# Editing a minibinder against a gamma-glutamylcyclotransferase family protein

The target is a gamma-glutamylcyclotransferase family protein from Verrucomicrobiae, possibly just one domain of it.

Target sequence: MRLNEAIDRRALRTGIHSVEVRTRRLTEMAAAGTFADMESVFVYGTLRRGGSNHFRMDGAEFVAAGTVRGRLYHIDWYPGLVLDENAGEVPGEIHQVSAGMLDELDRFEGPQYRRVRVEVNGGGDHRSPLSAWLWEWLGPVDEGRRIISGDWLSHKK

Starting design: DSSKLIKEIKELQNEIISLVKSSGYYEEGEEFKKVFGKVLKKAEKQGVDMLVKFKFFLKKILKILREIL

The 69-residue binder lays its second and third helices against a helical stretch of the target. From helix 2, Phe32 meets target Thr23, Leu26 and Thr27. From helix 3, Phe57 rests on target Met29, Ala30 and Phe35, while Ile61, Ile64 and Leu65 gather around target Leu26. All structures and outcomes here are model predictions, not laboratory measurements.

Each variant is made from, and compared with, the best design so far, called the working design. Edits always name binder residues.

## Variant 1

In p.Ser2Asn + p.Ala43Val + p.Phe54Tyr, only Phe54 starts with a steady contact, against target Phe35. Predicted affinity is higher, and all three edits enter the working design. Asn2 stays off the target, Tyr54 keeps Phe35, and Val43 now reaches it too. Binder Asp49 also gains a hydrogen bond to the backbone of target Ser131. Fuller packing around Phe35 may help, but no single edit can be credited.

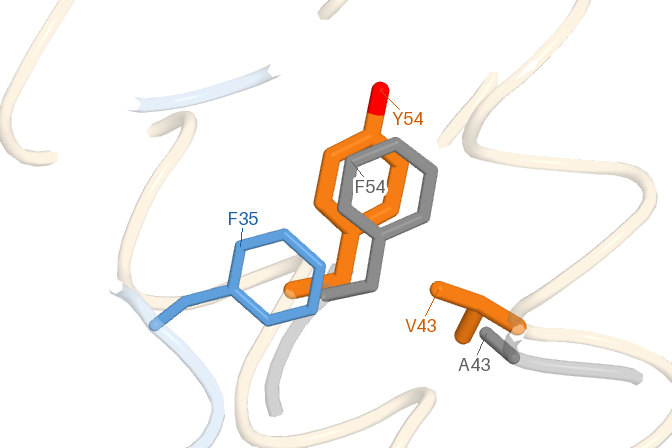
p.Phe54Tyr and p.Ala43Val beside target Phe35, with old side chains gray, new ones orange and target residues blue. Only one of the repeated predictions is pictured each time, with dashes for its possible hydrogen bonds; the text follows the consensus of the predictions, so the two can differ.

## Variant 2

p.Asp49Gln + p.Phe57Val + p.Ile61Thr alters helix 3, where Asp49 bonds to target Ser131, Phe57 covers Met29, Ala30 and Phe35, and Ile61 touches Leu26. The predicted loss is large, and no reliable binding mode emerges. Removing an aromatic ring and putting a hydroxyl beside leucine could both weaken the hydrophobic center.

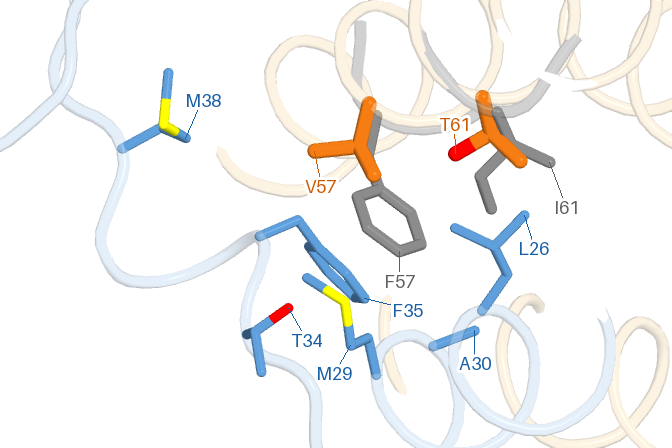
p.Phe57Val and p.Ile61Thr overlaid on the earlier pose, near target Leu26, Met29, Ala30 and Phe35.

## Variant 3

Next comes p.Val43Ile + p.Lys53Gln + p.Tyr54Phe. All three original residues touch target Phe35, and Lys53 also hydrogen-bonds to the target backbone at Ala36 and Met38. The calculation strongly disfavors this variant and cannot place it confidently. Shorter, uncharged glutamine may fail to replace lysine's bonds, though the other edits could contribute.

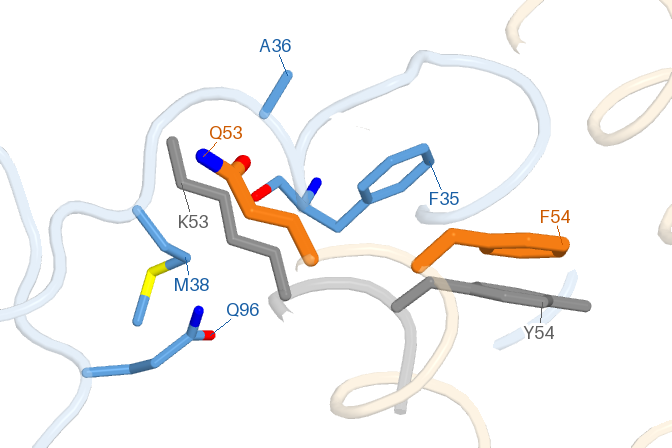
p.Lys53Gln and p.Tyr54Phe with target Phe35, Ala36, Met38 and Gln96.

## Variant 4

p.Phe36Leu shrinks a helix 2 residue that only grazes target Ala30. The result is a poorer predicted binder. Leucine grazes Ala30 too, so the contacts offer no explanation; perhaps the ring supports the binder's own fold.

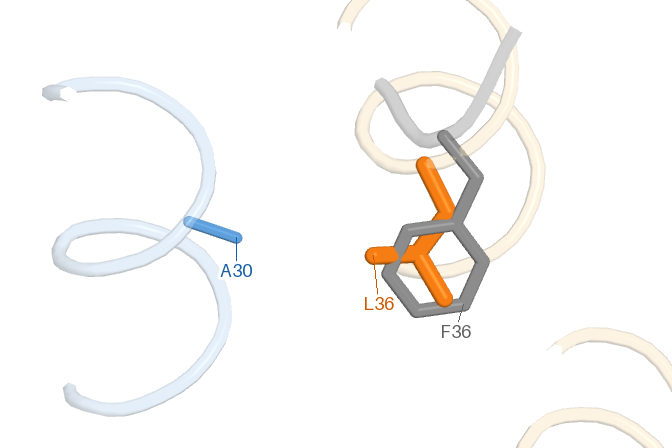
p.Phe36Leu near target Ala30.

## Variant 5

p.Asp49Lys + p.Met50Phe + p.Ile68Ala replaces the partners of target Ser131, of Phe35 and Ala36, and of Arg22, respectively. Predicted affinity is much lower, with no dependable pose. Reversed charge at 49, a rigid ring at 50 and lost bulk at 68 are all plausible causes.

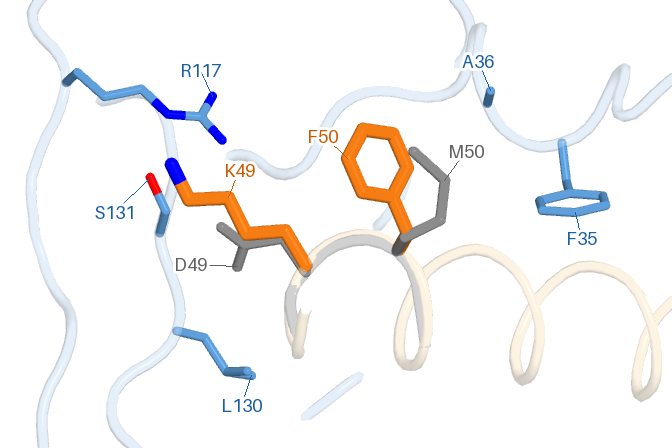
p.Met50Phe and p.Asp49Lys overlaid on the earlier pose, near target Phe35, Ala36, Arg117 and Ser131.

## Variant 6

In p.Met50Gln + p.Tyr54His + p.Leu65Ala, the first two positions pack against target Phe35, and the third against Leu26. This variant scores far below the working design, and its placement is uncertain. Making one hydrophobic patch more polar while trimming another probably leaves too little to hold the binder.

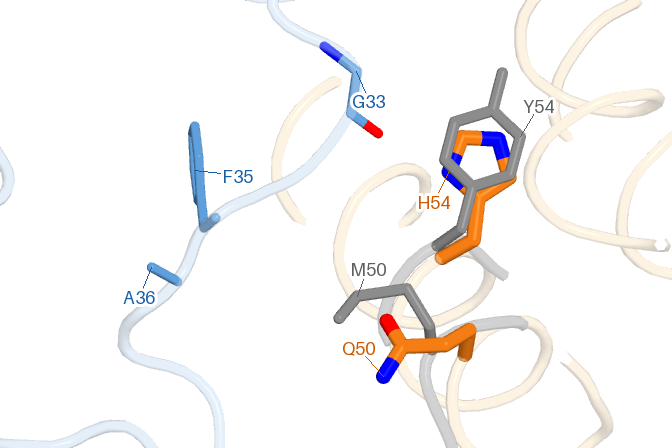
p.Met50Gln and p.Tyr54His near target Gly33, Phe35 and Ala36.

## Variant 7

p.Lys7Ser changes a helix 1 residue with no lasting target contact. Predicted affinity is essentially unchanged, and the edit is not kept. Serine also stays clear of the target, which likely explains the indifference, although binder Phe56 loses contact with target Glu61 and Gln96.

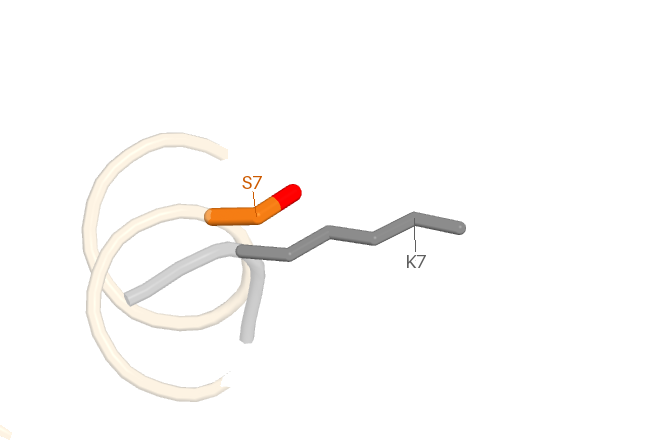
p.Lys7Ser, with no target residue close enough to draw.

## Variant 8

p.Glu28Lys + p.Val35Arg + p.Phe57Tyr spans both contacting helices. Glu28 touches target Thr23 and lies near the like-charged Glu20, Val35 sits on target Ala30 and Ala31, and Phe57 covers Met29, Ala30 and Phe35.

The outcome is a predicted loss. Arg35 forms a salt bridge with target Glu28, but Lys28 has no steady partner, and both Arg35 and Tyr57 leave Ala30. The pose shifts, making some contacts while separating binder Phe32 from target Leu26 and binder Val39 from target Phe35. The salt bridge apparently cannot offset the disturbed packing.

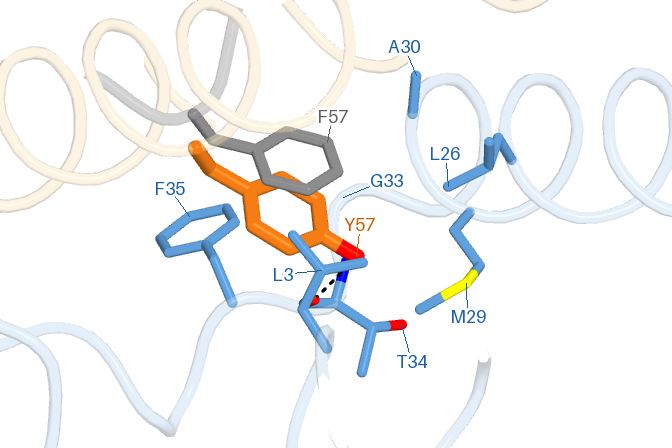
p.Phe57Tyr among target Leu26, Met29, Ala30 and Phe35.

## Variant 9

p.Val52Phe enlarges a helix 3 residue nestled against target Val63, His126 and Leu130. It is disfavored by the calculation. Phenylalanine retains only Leu130, suggesting that the ring cannot settle where compact valine fits.

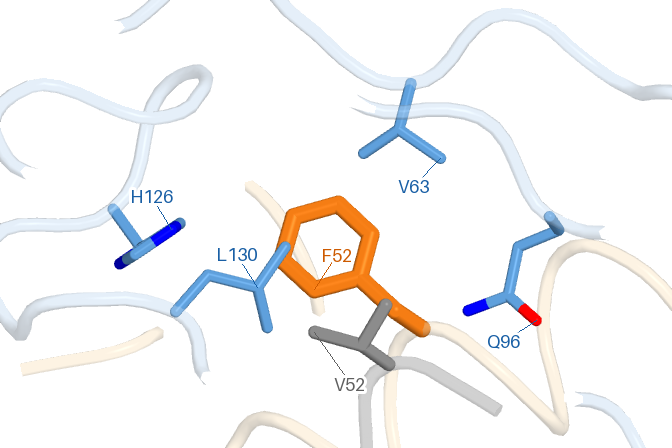
p.Val52Phe with target Val63, His126 and Leu130.

## Variant 10

The edits are p.Glu8Leu + p.Tyr25Phe + p.Phe56Tyr. Glu8 lies near the like-charged target Asp125, Tyr25 touches Val19 and Glu20, and Phe56 touches Met38, Glu61 and Gln96. Predicted affinity is lower.

Leu8 packs against Asp125, and Phe25 keeps both neighbors. Tyr56 trades its contacts for packing and a backbone hydrogen bond at target Val63, while binder Asp49 loses its bond to Ser131. The rearrangement may cost more than the new bond supplies.

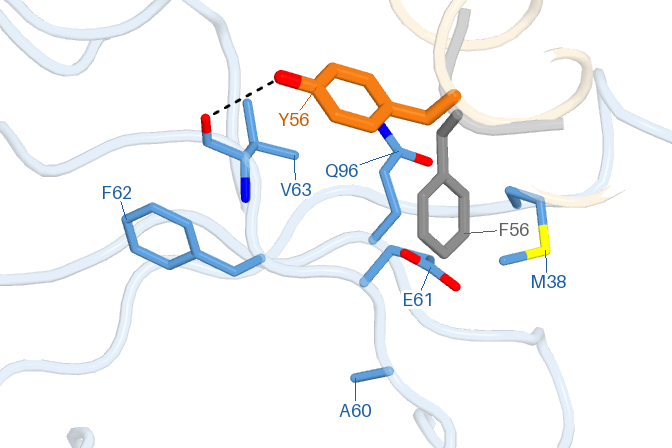
p.Phe56Tyr near target Met38, Glu61, Val63 and Gln96.

## Variant 11

p.Phe56Val removes the ring that rests against target Met38 and the strand residues Glu61 and Gln96. The predicted gain is large, and the edit joins the working design.

Valine keeps Glu61 and Gln96 but gives up Met38. Binder Val48 now reaches target Ser128, Lys53 reaches Gln96, and Glu8 no longer sits near the repelling Asp125. A smaller side chain probably lets helix 3 seat better against the strands, consistent with the poorer result when tyrosine occupied this position.

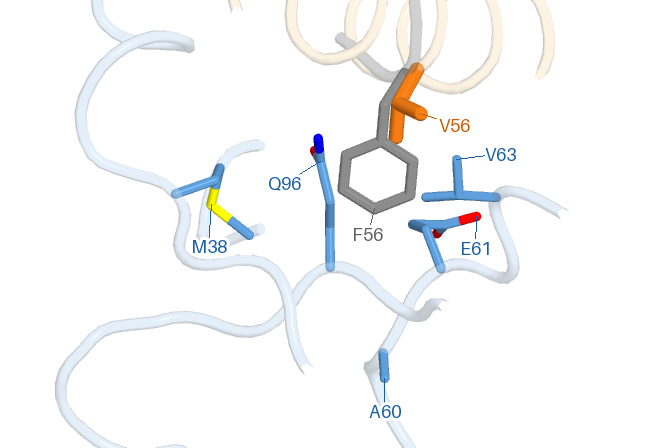
p.Phe56Val near target Met38, Glu61, Val63 and Gln96.

## Variant 12

p.Leu65Gln makes a neighbor of target Leu26 polar. The variant scores level with the working design and is not adopted. Glutamine still packs on Leu26, and it also touches and hydrogen-bonds to target Thr23, perhaps compensating for its lower hydrophobicity.

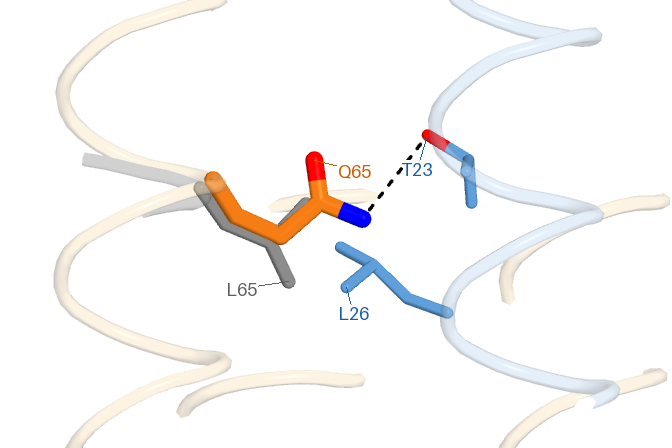
p.Leu65Gln beside target Thr23 and Leu26.

## Variant 13

p.Tyr54Phe restores the original ring against target Phe35. The calculation has no clear preference, so tyrosine stays. Phenylalanine holds the same contact, though binder Lys53 slips off Phe35. Target Asp125 gains a salt bridge with binder Lys55 but also the like-charged Glu8 as a neighbor. The hydroxyl seems dispensable, which points toward the other edits in variants 1 and 3.

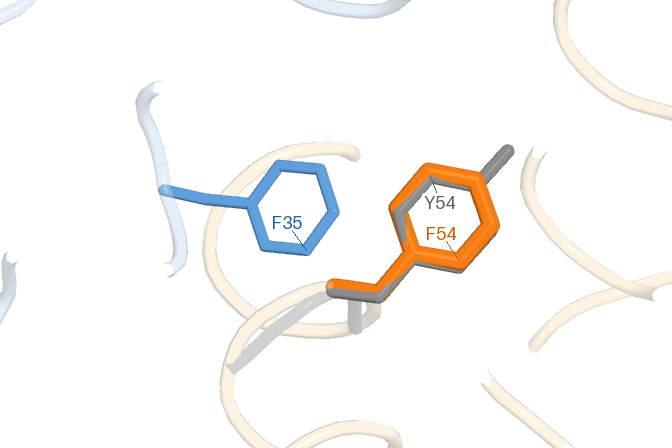
p.Tyr54Phe against target Phe35.

## Variant 14

p.Lys60Ile replaces a helix 3 lysine that leans on target Leu3. Predicted affinity holds steady, and lysine is retained. Isoleucine touches target Leu3, Asn4 and Ile7, and binder Lys53 and Val56 pick up Met38, while Glu31 loses Thr27. More contacts need not mean tighter predicted binding.

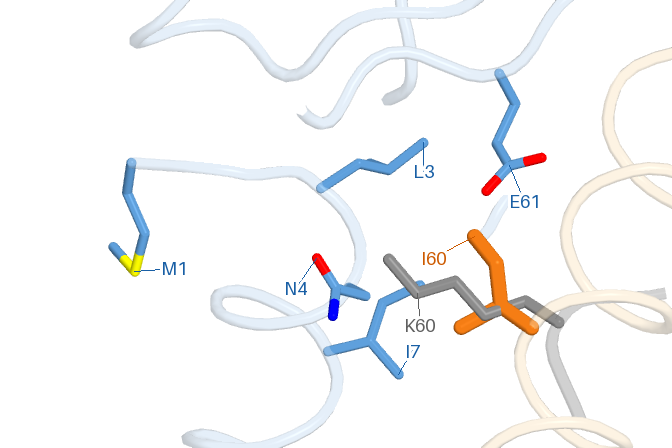
p.Lys60Ile with target Leu3, Asn4 and Ile7.

## Variant 15

In p.Val43Leu + p.Val48Gln + p.Asp49Gln, Val43 starts on target Phe35, Val48 on Ser128 and Leu130, and Asp49 bonded to Ser131. This is a much poorer predicted binder.

Leu43 keeps Phe35, and Gln48 keeps Leu130 while hydrogen-bonding to target Ser128 and Pro129. Gln49 touches Ser131 without the backbone bond. Losing that bond may matter, and new bonds to a loop may barely repay the water they displace.

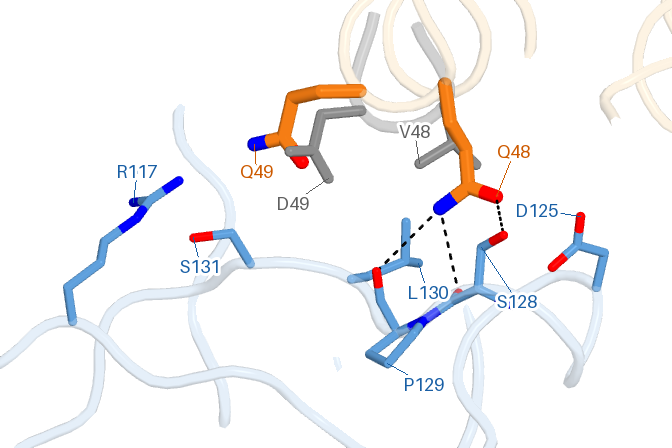
p.Val48Gln and p.Asp49Gln near target Ser128, Pro129, Leu130 and Ser131.

## Variant 16

p.Glu27Tyr + p.Met50Asn + p.Ile64Val changes a residue with no steady contact, a partner of target Phe35 and Ala36, and a partner of target Ile7 and Leu26. Predicted affinity falls sharply.

Tyr27 remains unengaged, Asn50 only brushes Phe35, and Val64 loses Ile7. Helix 2 also sheds contacts with target Thr23, Leu26 and Thr27. Shortening two hydrophobic anchors probably loosens the whole interface.

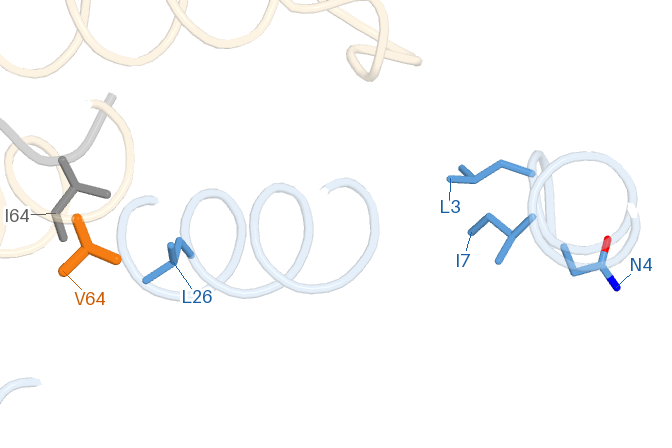
p.Ile64Val near target Leu3, Ile7 and Leu26.

## Variant 17

p.Val35Thr adds polarity to a residue resting on target Ala30 and Ala31. There is no clear predicted gain or loss, and valine remains. Threonine keeps both alanines and reaches target Thr27, which binder Glu31 releases. Its valine-like shape likely preserves the fit.

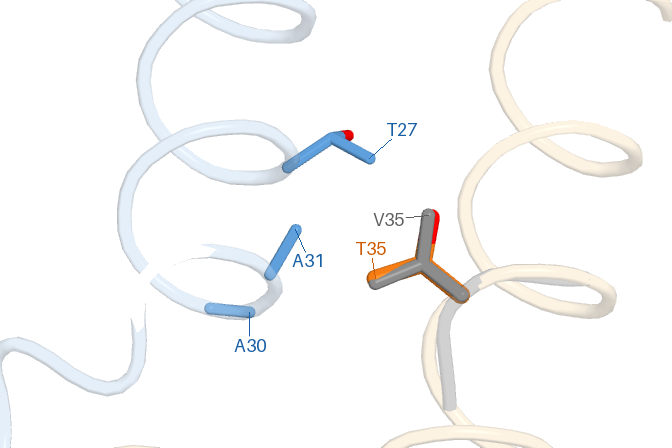
p.Val35Thr beside target Thr27, Ala30 and Ala31.

## Variant 18

p.Phe57Met swaps out the ring now lying among target Leu3, Met29, Ala30 and Phe35. The calculation heavily disfavors it and finds no trustworthy pose. Methionine is hydrophobic but probably too slender and flexible to replace a broad ring. The loss fits the earlier results with valine and tyrosine here, and this time the position is isolated.

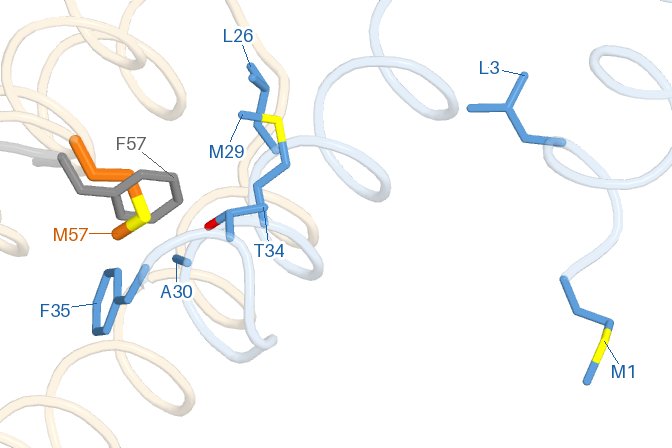
p.Phe57Met among target Leu3, Met29, Ala30 and Phe35.

## Variant 19

p.Lys60Met puts an uncharged, flexible chain where lysine touches target Leu3. It scores below the working design. Methionine leaves Leu3 and barely reaches target Met29. Binder Val52 gains target His126, but Glu8 again approaches Asp125. Since isoleucine was tolerated, losing the Leu3 contact is a likelier cause than losing the charge.

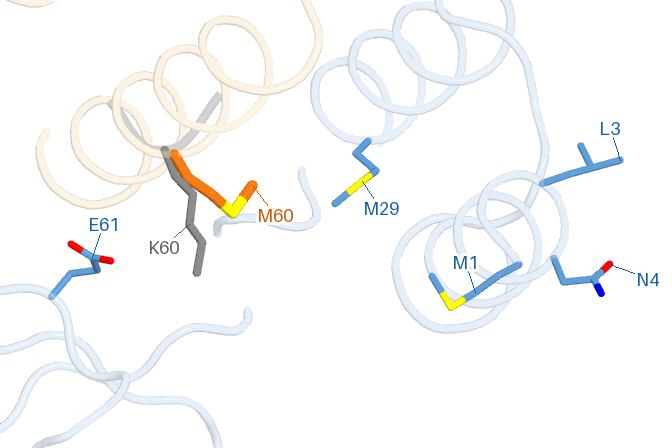
p.Lys60Met near target Leu3, Met29 and Glu61.

## What the predictions favor

The best design is variant 11, carrying p.Ser2Asn + p.Ala43Val + p.Phe54Tyr + p.Phe56Val. Its predicted affinity is far higher than the starting design's, and its interface is modelled with confidence.

Final design: DNSKLIKEIKELQNEIISLVKSSGYYEEGEEFKKVFGKVLKKVEKQGVDMLVKYKVFLKKILKILREIL

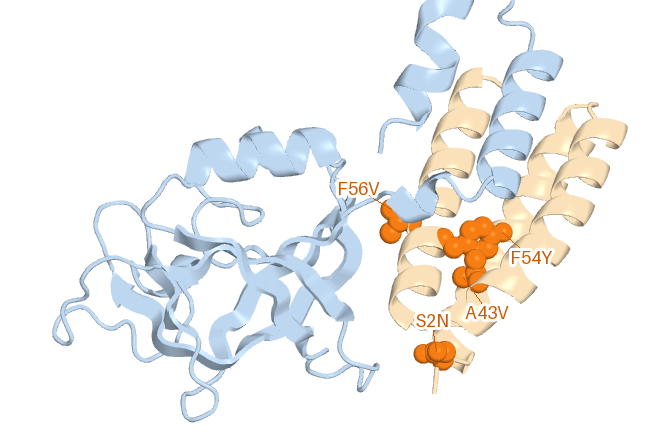
The final complex, with the target pale blue, the binder pale orange and side chains that differ from the start as orange spheres.

The predictions favor hydrophobic cover over target Phe35 and Leu26. Binder Phe57 is the clearest anchor, joined around Phe35 by Val39, Val43, Met50 and either tyrosine or phenylalanine at 54. Binder Phe32, Ile61 and Ile64 cover Leu26. Against the target's strands, compact valine is favored over an aromatic ring at binder positions 52 and 56.

The backbone hydrogen bonds from binder Lys53 and Asp49 look worth preserving, as does Met50, although these residues were changed only in combinations. Binder position 60 accepts lysine or isoleucine, both of which reach target Leu3, and Phe36 is favored over leucine despite its slight contact. Threonine at 35 and glutamine at 65 show that polarity is tolerated where packing survives.

For this target, the predictions advise against removing the ring at binder position 57, crowding the strands, or giving up established packing for an extra hydrogen bond or salt bridge.